# A nanobody against methylated-DNA--protein-cysteine methyltransferase

A tryptophan on a helix is the landmark of this site on methylated-DNA--protein-cysteine methyltransferase, a DNA repair protein from Actinomycetes. The structures described here were computed, and every verdict on binding is a prediction from a modelled interface, with nothing measured.

Target sequence: MTLVRTVLDAPAPIGALTLGVTETGLAVVAFGRRPEVVERAAARLGESLADGDGGAAAAQLTEYLAGTRRVFDVPLDWSLTAGSQRRVLETLYDTVPFGATATYGQLAARSGLGRAHTAARGVGSIMGSNPLPVVVPCHRVLGSDTLGGFGGGRATKEWLLALEGVLTPALDLGPL

Starting nanobody: EVQLVESGGGLVQAGGSLRLSCVASGIDDISFVMAWYRQPPGNERDWVATIVNEVTFYADSVKGRFTVSRDNAKNTLYLQMNSLEPEDTATYYCWDVGRHIWGQGTLVTVSS

Predicted complex (target, then binder):
């Protein structure tokens, strides 16, 4: 199988996304012009790497970032995820739609990790390792009183939430 | 037929102010995501500001000096530019991100 890499232009401040698509579906998204992230993904999957267009995944991400799409219906390739990480990410994908949010604790409980503080911290770590941000919506996961962290940076999280109608100017971004 | 027309550019001395307008025709409302870009002479287009509904984002070089706003009743996007510097000299472009339509641009020249 081949992992097809493409760079998708996005409105600033996001600027760009780098995608990796397999025959199964969208497998990796990185913020910025980050071809090395997709190279590492190909090595982890034992797949060939090629440059090309991103097909329906690139088109739908373009529409979403422009504010004209709310729901993705492209196939996902979950092969870069495993174990409880995959379970949490699938729960997030299935249960937190466009314009909604969840806390780290809520997602932990929904994913069967329990309600202890260690479970919520585990979800936070999983959000940081999400290989499919934007489409698997880790930007929608917040702290109880804070915006929480985000791998793409604070401005990108704030922008994605604004795009979805979440009132980000009133949110405390908290320490990064 | 949808068109974006920028206006309000011109020659201004350093330290001065200008307000740019971008008026849309052929549509009921400008898109949820709108942006300003600028192209300095002989250079590529640089991002200036983005507005997502009412939430604004700015390039570091213009933060605190420029303000983007929208008036949906008039189908108009604005850029208030204060404390202008010679480095702000450029053709300024409005972008309706949702429709993927650019305006034709308005020239701003800031003299010393």
């Amino acid at each position: 199988m081949t992992l097809v890499r493409t760079v998708l232009d996005a409105p600033a401040p996001i600027g760009a996304l780098t995608l990796g698509v397999t025959e199964t579906g969208l497998a990796v998204v990185a913020f910025g012009r980050r071809p090395e992230v997709v190279e590492r993904a190909a090595a982890r999957l034992g797949e060939s790497l090629a440059d090309g267009d991103g097909g329906a995944a690139a088109a739908q991400l373009t529409e979403y970032l422009a504010g004209t799409r709310r729901v993705f219906d492209v196939p996902l390739d979950w092969s870069l995820t495993a174990g409880s990480q995959r379970r949490v990410l699938e729960t997030l994908y299935d249960t937190v739609p466009f314009g909604a949010t969840a806390t780290y604790g809520q997602l932990a409980a929904r994913s069967g990790l329990g309600r202890a503080h260690t479970a919520a911290r585990g979800v936070g770590s999983i959000m940081g390792s999400n290989p499919l941000p934007v489409v698997v919506p880790c930007h929608r996961v917040l702290g109880s009183d804070t915006l929480g962290g985000f791998g793409g940076g604070r401005a990108t999280k704030e922008w994605l939430l604004a795009l979805e109608g979440v009132l980000t100017p009133a949110l405390d971004l908290g320490p990064l | 037929e949808v068109q974006l027309v920028e206006s309000g550019g011109g020659l201004v001395q350093a330290g001065g102010s200008l307000r740019l307008s971008c008026v849309a025709s052929g549509i009921d409302d400008i898109s949820f995501v709108m942006a300003w870009y600028r192209q300095p002479p002989g250079n590529e287009r640089d991002w200036v500001a983005t507005i997502v509904n009412e939430v604004t984002f700015y390039a570091d070089s213009v933060k605190g000096r420029f303000t983007v706003s929208r008036d949906n009743a008039k189908n108009t996007l604005y850029l208030q530019m204060n404390s202008l510097e010679p480095e702000d000299t450029a053709t300024y472009y409005c972008w309706d991100v949702g429709r993927h339509i650019w305006g034709q641009g308005t020239l701003v020249t800031v003299s010393s």

Residues are numbered sequentially along each chain, without an antibody numbering scheme. The target's Trp159 shared the site with helical Ala66, Glu158, Ala162 and Leu163, and with a loop carrying Pro11, Ala12 and Pro13.

In the starting binder, Val52 and Phe57 of CDR2 packed against Trp159 and its neighbours, and Val55 against Ala162. Framework Trp47, Thr50 of CDR2, and Trp95 and Val97 of CDR3 met the target's proline loop, while Phe32 and Val33 of CDR1 reached Leu163 and Ala66, respectively. Each variant was made from, and compared with, the best design so far, called the working design.

## 1. Glu54Gly

Glu54Gly in CDR2 improved predicted binding and entered the working design. The glutamate had made no lasting contact, and the glycine only grazed the target's Pro169. The benefit may have come from shedding an unpartnered charge or letting the loop turn more easily.

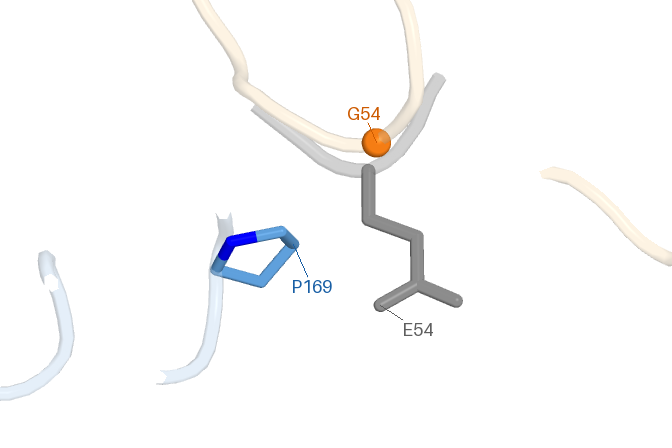
Glu54Gly near Pro169, with the old side chain in gray, the new in orange and target residues in blue. Only one of the repeated predictions is pictured each time, with dashes for its possible hydrogen bonds; some don't hold up in repeat predictions, and the text doesn't count them.

## 2. Asn53Leu

With Asn53Leu in CDR2, computed binding went down sharply. The asparagine had hydrogen-bonded to the backbone of the target's Ala162, whereas the variant could not be placed reliably. Leucine's side chain cannot make such a bond, suggesting that this spot needed a polar partner.

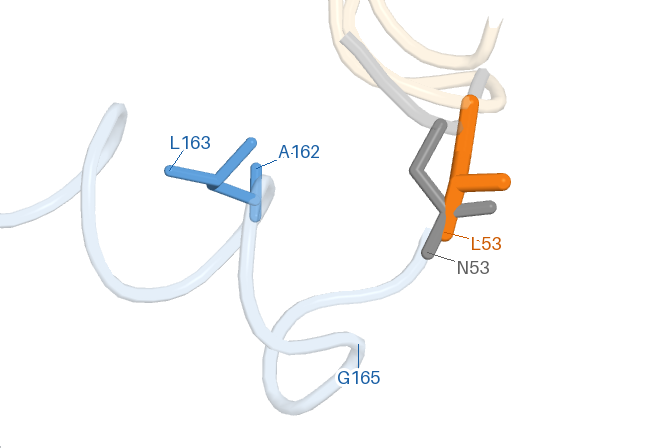
Asn53Leu beside the target's Ala162, Leu163 and Gly165.

## 3. Val55Glu

Val55Glu, also in CDR2, scored far below the working design. Valine had rested against the target's Ala162, and glutamate left the binding position uncertain. A carboxylate is costly to shield from water, and an alanine methyl group probably offered no compensation.

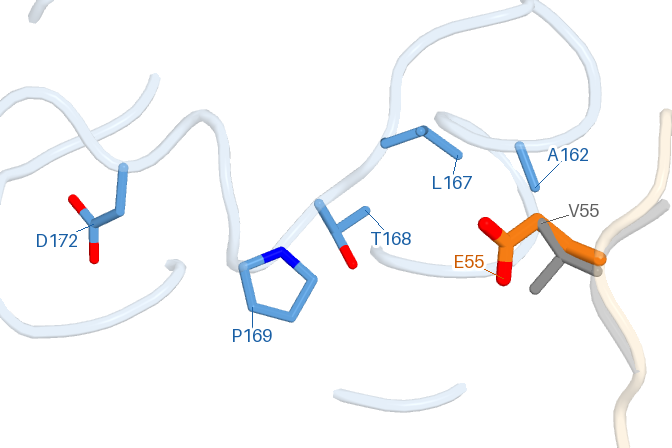
Val55Glu with the target's Ala162, Leu167, Thr168, Pro169 and Asp172.

## 4. Val33Leu/Phe57Tyr

Predicted binding was greatly reduced by Val33Leu/Phe57Tyr, and no dependable complex emerged. Val33 in CDR1 had contacted the target's Ala66, while Phe57 in CDR2 had lain against Pro13, Glu158 and Trp159. Both replacements added bulk at existing contacts, but this variant could not separate their effects.

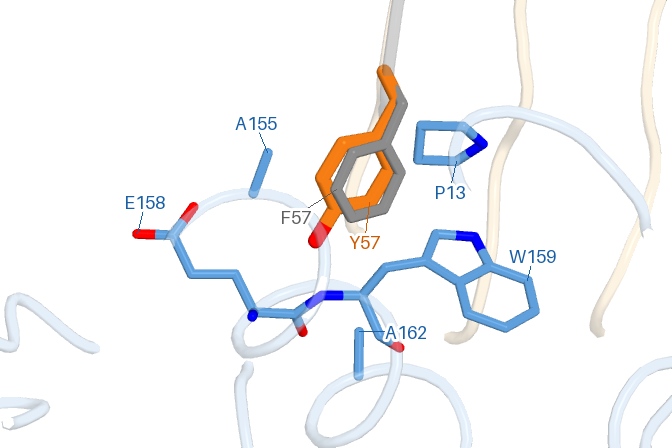
Phe57Tyr among the target's Pro13, Ala155, Glu158, Trp159 and Ala162.

## 5. Gly98Tyr

Gly98Tyr in CDR3 reduced predicted binding. Glycine had only brushed the target's Ala66 and Thr68, and the tyrosine variant had no well-defined placement. There may have been too little room for an aromatic ring.

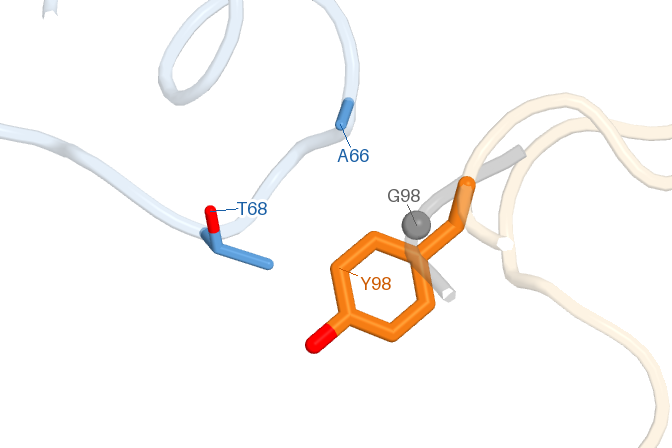
Gly98Tyr next to the target's Ala66 and Thr68.

## 6. Gly54Ile/Gly98Thr

Gly54Ile/Gly98Thr scored below the working design. In place of the glycines' glancing contacts, Ile54 packed against the target's Leu167 and Thr98 hydrogen-bonded to the backbone of Ala66. However, the binder's Val33 and Val97 both lost their packing on Ala66, so the new interactions seem to have cost more than they supplied.

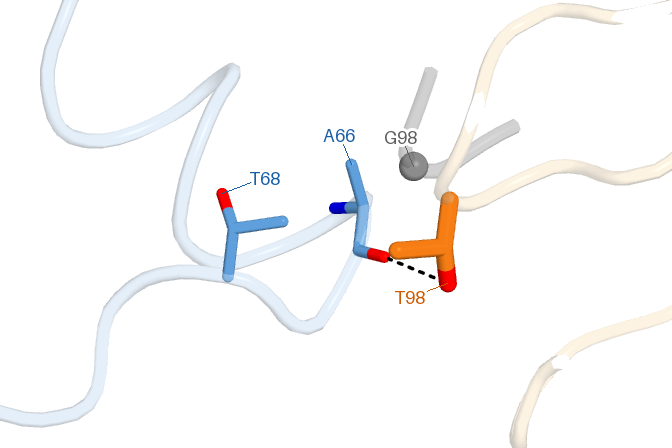
Gly98Thr alongside the target's Ala66 and Thr68.

## 7. Phe57Leu

Computed binding fell steeply with Phe57Leu, which yielded no trustworthy model of the complex. Leucine kept the position hydrophobic but lacked the flat ring that had spanned the target's Pro13, Glu158 and Trp159. Aromatic faces pack well on proline and tryptophan, so shape probably mattered too.

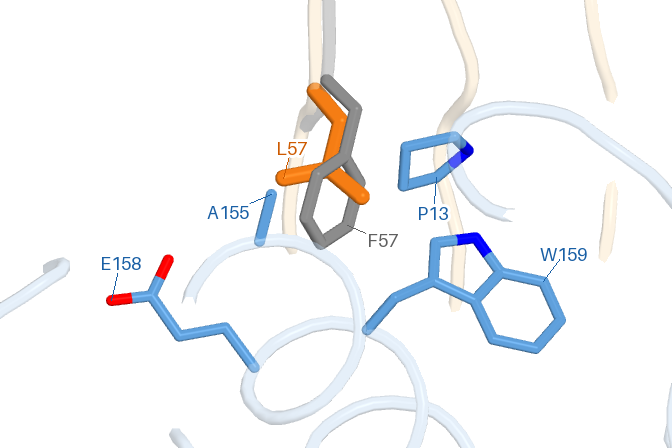
Phe57Leu with the target's Pro13, Ala155, Glu158 and Trp159.

## 8. Phe57Arg

Phe57Arg scored far below the working design. In principle, arginine could have paired with the target's Glu158 or stacked on Trp159, but no convincing arrangement appeared. A flexible, charged chain was apparently a poor substitute for the ring's nonpolar packing.

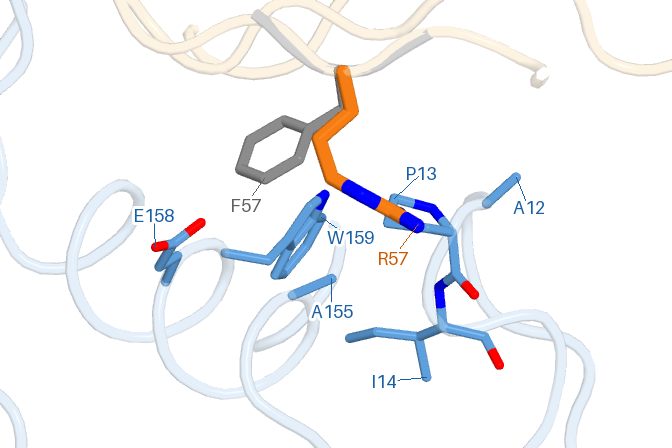
Phe57Arg, laid onto the earlier design's pose, near the target's Pro13, Glu158 and Trp159.

## 9. Asn53His/Phe57His/Gly98Arg

The combination Asn53His/Phe57His/Gly98Arg greatly reduced predicted binding and left the pose unresolved. It altered the binder's hydrogen bond to Ala162, put a smaller, polar ring against Trp159, and added a long, charged chain near Ala66. Any of these could have contributed.

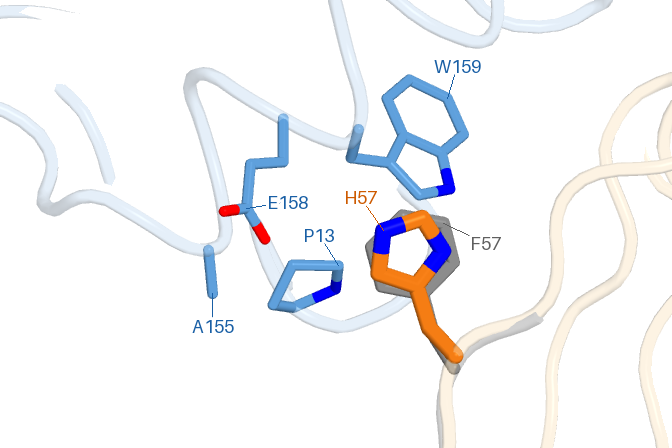
Phe57His amid the target's Pro13, Ala155, Glu158 and Trp159.

## 10. Val33Trp/Gly54Val

Under Val33Trp/Gly54Val, computed binding went far down, with no reliable docking. Tryptophan may have been too large for the space Val33 occupied beside the target's Ala66. Valine could also have restricted the CDR2 turn near Pro169, so the cause remained open.

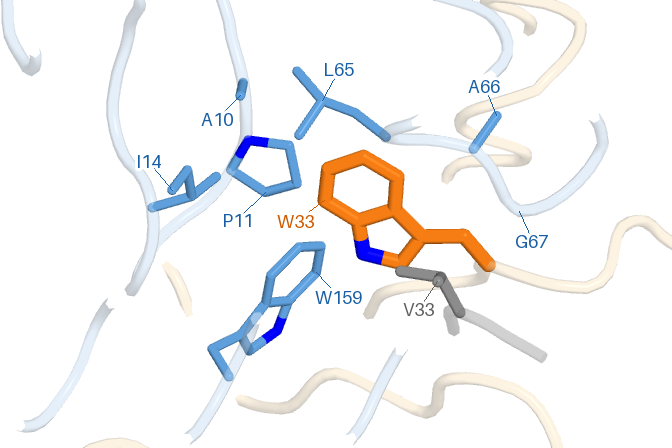
Val33Trp surrounded by target residues including Pro11, Ala66 and Trp159.

## 11. Phe32Pro

Phe32Pro in CDR1 raised computed binding and was carried forward. By this stage the phenylalanine made only marginal contact with the target's Leu163, whereas proline packed against Gly67. The binder's Val33 also gained packing on Trp159, and Asn53 a hydrogen bond to the Leu163 backbone. The compact, rigid residue may have let the surrounding loops sit closer.

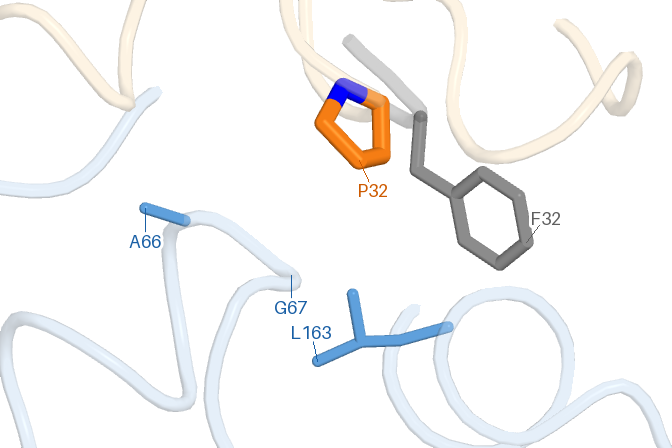
Phe32Pro near the target's Ala66, Gly67 and Leu163.

## 12. Ile30Leu/Ser31Pro/His100Asn

Ile30Leu/Ser31Pro/His100Asn scored above the working design, and all three replacements were kept. CDR1 positions 30 and 31 had no steady target contact before or after. In CDR3, Asn100 gave up histidine's faint contact with the target's Thr62, and Val97 lost its packing on Ala66. The contacts did not explain the gain.

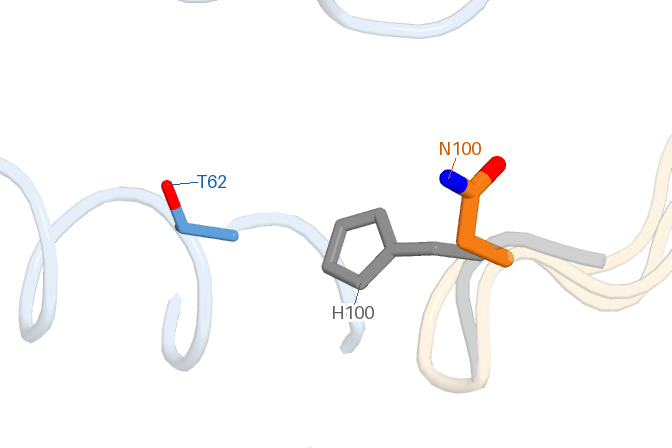
His100Asn and the target's Thr62.

## 13. Phe57Tyr

On its own, Phe57Tyr caused a large drop in predicted binding. The ring still met the target's Pro13 and Trp159 but no longer Glu158, and the binder's Val55 lost a contact it had acquired with Thr168. Accommodating the extra hydroxyl may have disturbed a close fit across CDR2.

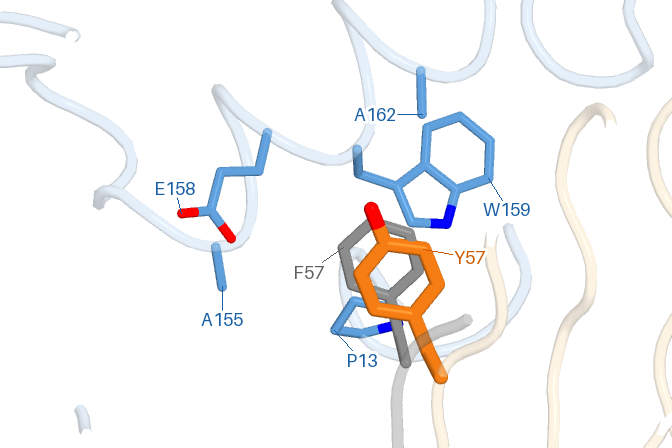
Phe57Tyr beside the target's Pro13, Ala155, Glu158, Trp159 and Ala162.

## 14. Val33Gly

Predicted binding was much reduced with Val33Gly. Removing the side chain erased its packing on the target's Ala66 and Trp159, and the binder's Pro32 came away from Gly67. A new contact between Val55 and the target's Leu167 did not compensate. Valine had probably filled a hydrophobic gap between the helices.

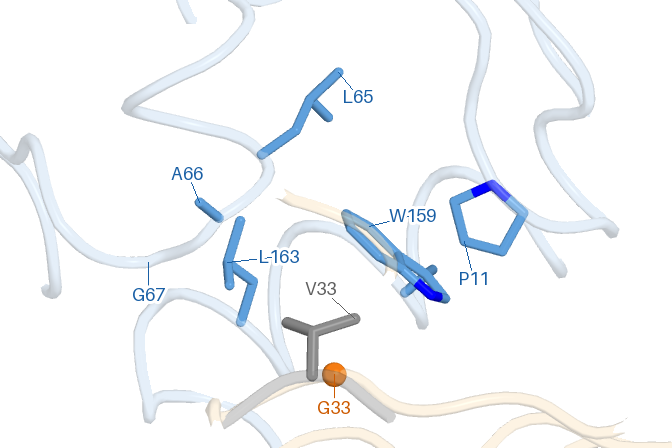
Val33Gly with target residues including Ala66, Gly67 and Trp159.

## 15. Val52Asn

Val52Asn in CDR2 scored far below the working design. Asparagine retained valine's contacts with the target's Trp159, Ala162 and Leu163 and added a hydrogen bond to the Trp159 backbone, while the binder's Val97 regained Ala66. Burying an amide in this nonpolar patch likely cost more than the bond repaid.

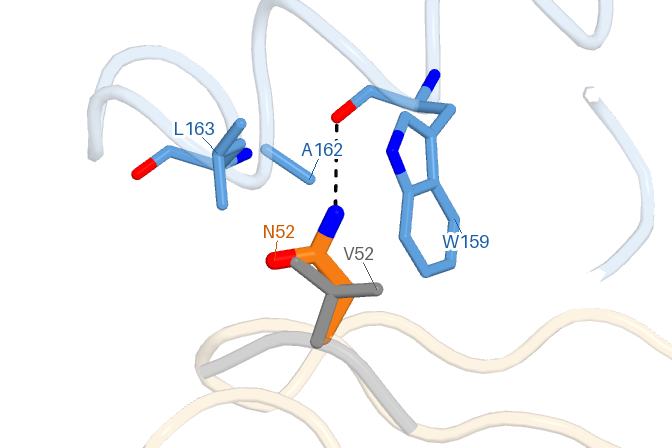
Val52Asn against the target's Trp159, Ala162 and Leu163.

## 16. Val33Ile/Val97Ala

Val33Ile/Val97Ala left predicted binding essentially unchanged and was not adopted. Isoleucine kept the target's Ala66 and Trp159 and also reached Leu163, while Ala97 traded packing on Pro11 for a light touch on Ala66. The pose shifted, and the binder's Pro32 lost Gly67. Gains and losses may have cancelled.

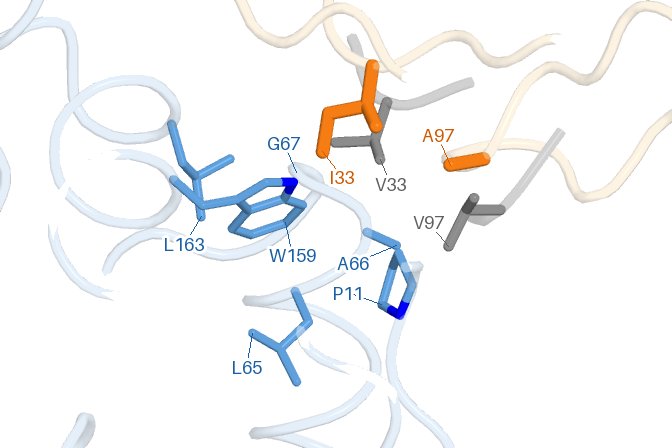
Val33Ile/Val97Ala with target residues including Pro11, Ala66, Trp159 and Leu163.

## 17. Val52Phe/Phe57Met/Val97Ser

Computed binding went down heavily for Val52Phe/Phe57Met/Val97Ser, whose placement was uncertain. The variant enlarged one binder residue facing Trp159, removed the ring from another, and put a polar group where valine had met Pro11. No single replacement could be blamed.

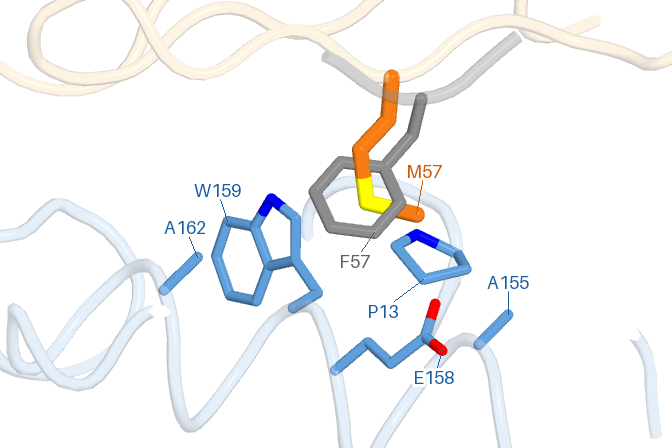
Phe57Met among the target's Pro13, Ala155, Glu158, Trp159 and Ala162.

## 18. Val97Ala/Gly98Ala

Val97Ala/Gly98Ala in CDR3 improved predicted binding and was retained. Position 97 moved its packing from the target's Pro11 to Ala66, and the binder's Val33 picked up Pro11. Ala98 skimmed Ala66 and Thr68, where glycine had lately grazed only Ala66. Two small side chains may have settled the loop more closely, though neither was tested alone.

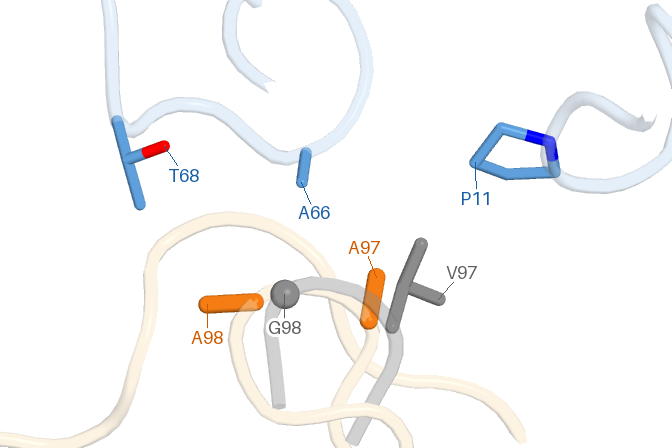
Val97Ala/Gly98Ala beside the target's Pro11, Ala66 and Thr68.

## The resulting design

Variant 18 was the best overall, carrying Ile30Leu/Ser31Pro/Phe32Pro/Glu54Gly/Val97Ala/Gly98Ala/His100Asn. Its predicted binding was far above that of the starting nanobody, and its interface was modelled with confidence.

Final sequence: EVQLVESGGGLVQAGGSLRLSCVASGIDDLPPVMAWYRQPPGNERDWVATIVNGVTFYADSVKGRFTVSRDNAKNTLYLQMNSLEPEDTATYYCWDAARNIWGQGTLVTVSS

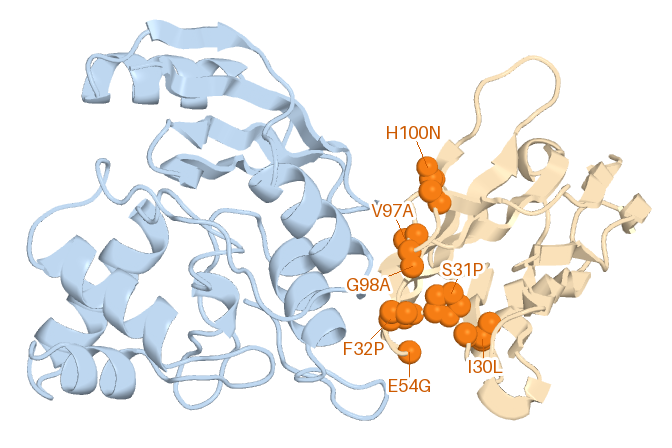
The final complex, with the target in pale blue, the binder in pale orange and side chains that differ from the start as orange spheres.

## What this target wants

The predictions favored close nonpolar packing around the target's Trp159. On the binder, that meant phenylalanine at 57, where even tyrosine was costly, and compact hydrophobic side chains at 33, 52 and 55. Asn53 supplied hydrogen bonds to the backbone of the target's Ala162 and Leu163. The binder's Trp47, Thr50 and Trp95 held the Pro11–Pro13 loop in both the starting and final models, though none was varied.

At the edges, the models preferred small binder residues: proline at 32, glycine at 54, and alanines together at 97 and 98. They argued against replacing Phe57, emptying position 33, making 53 nonpolar, putting an amide at 52 or an acid at 55, and adding a bulky ring at 98. An extra hydrogen bond did not pay in the predictions when it came with lost packing or a polar group in the hydrophobic centre.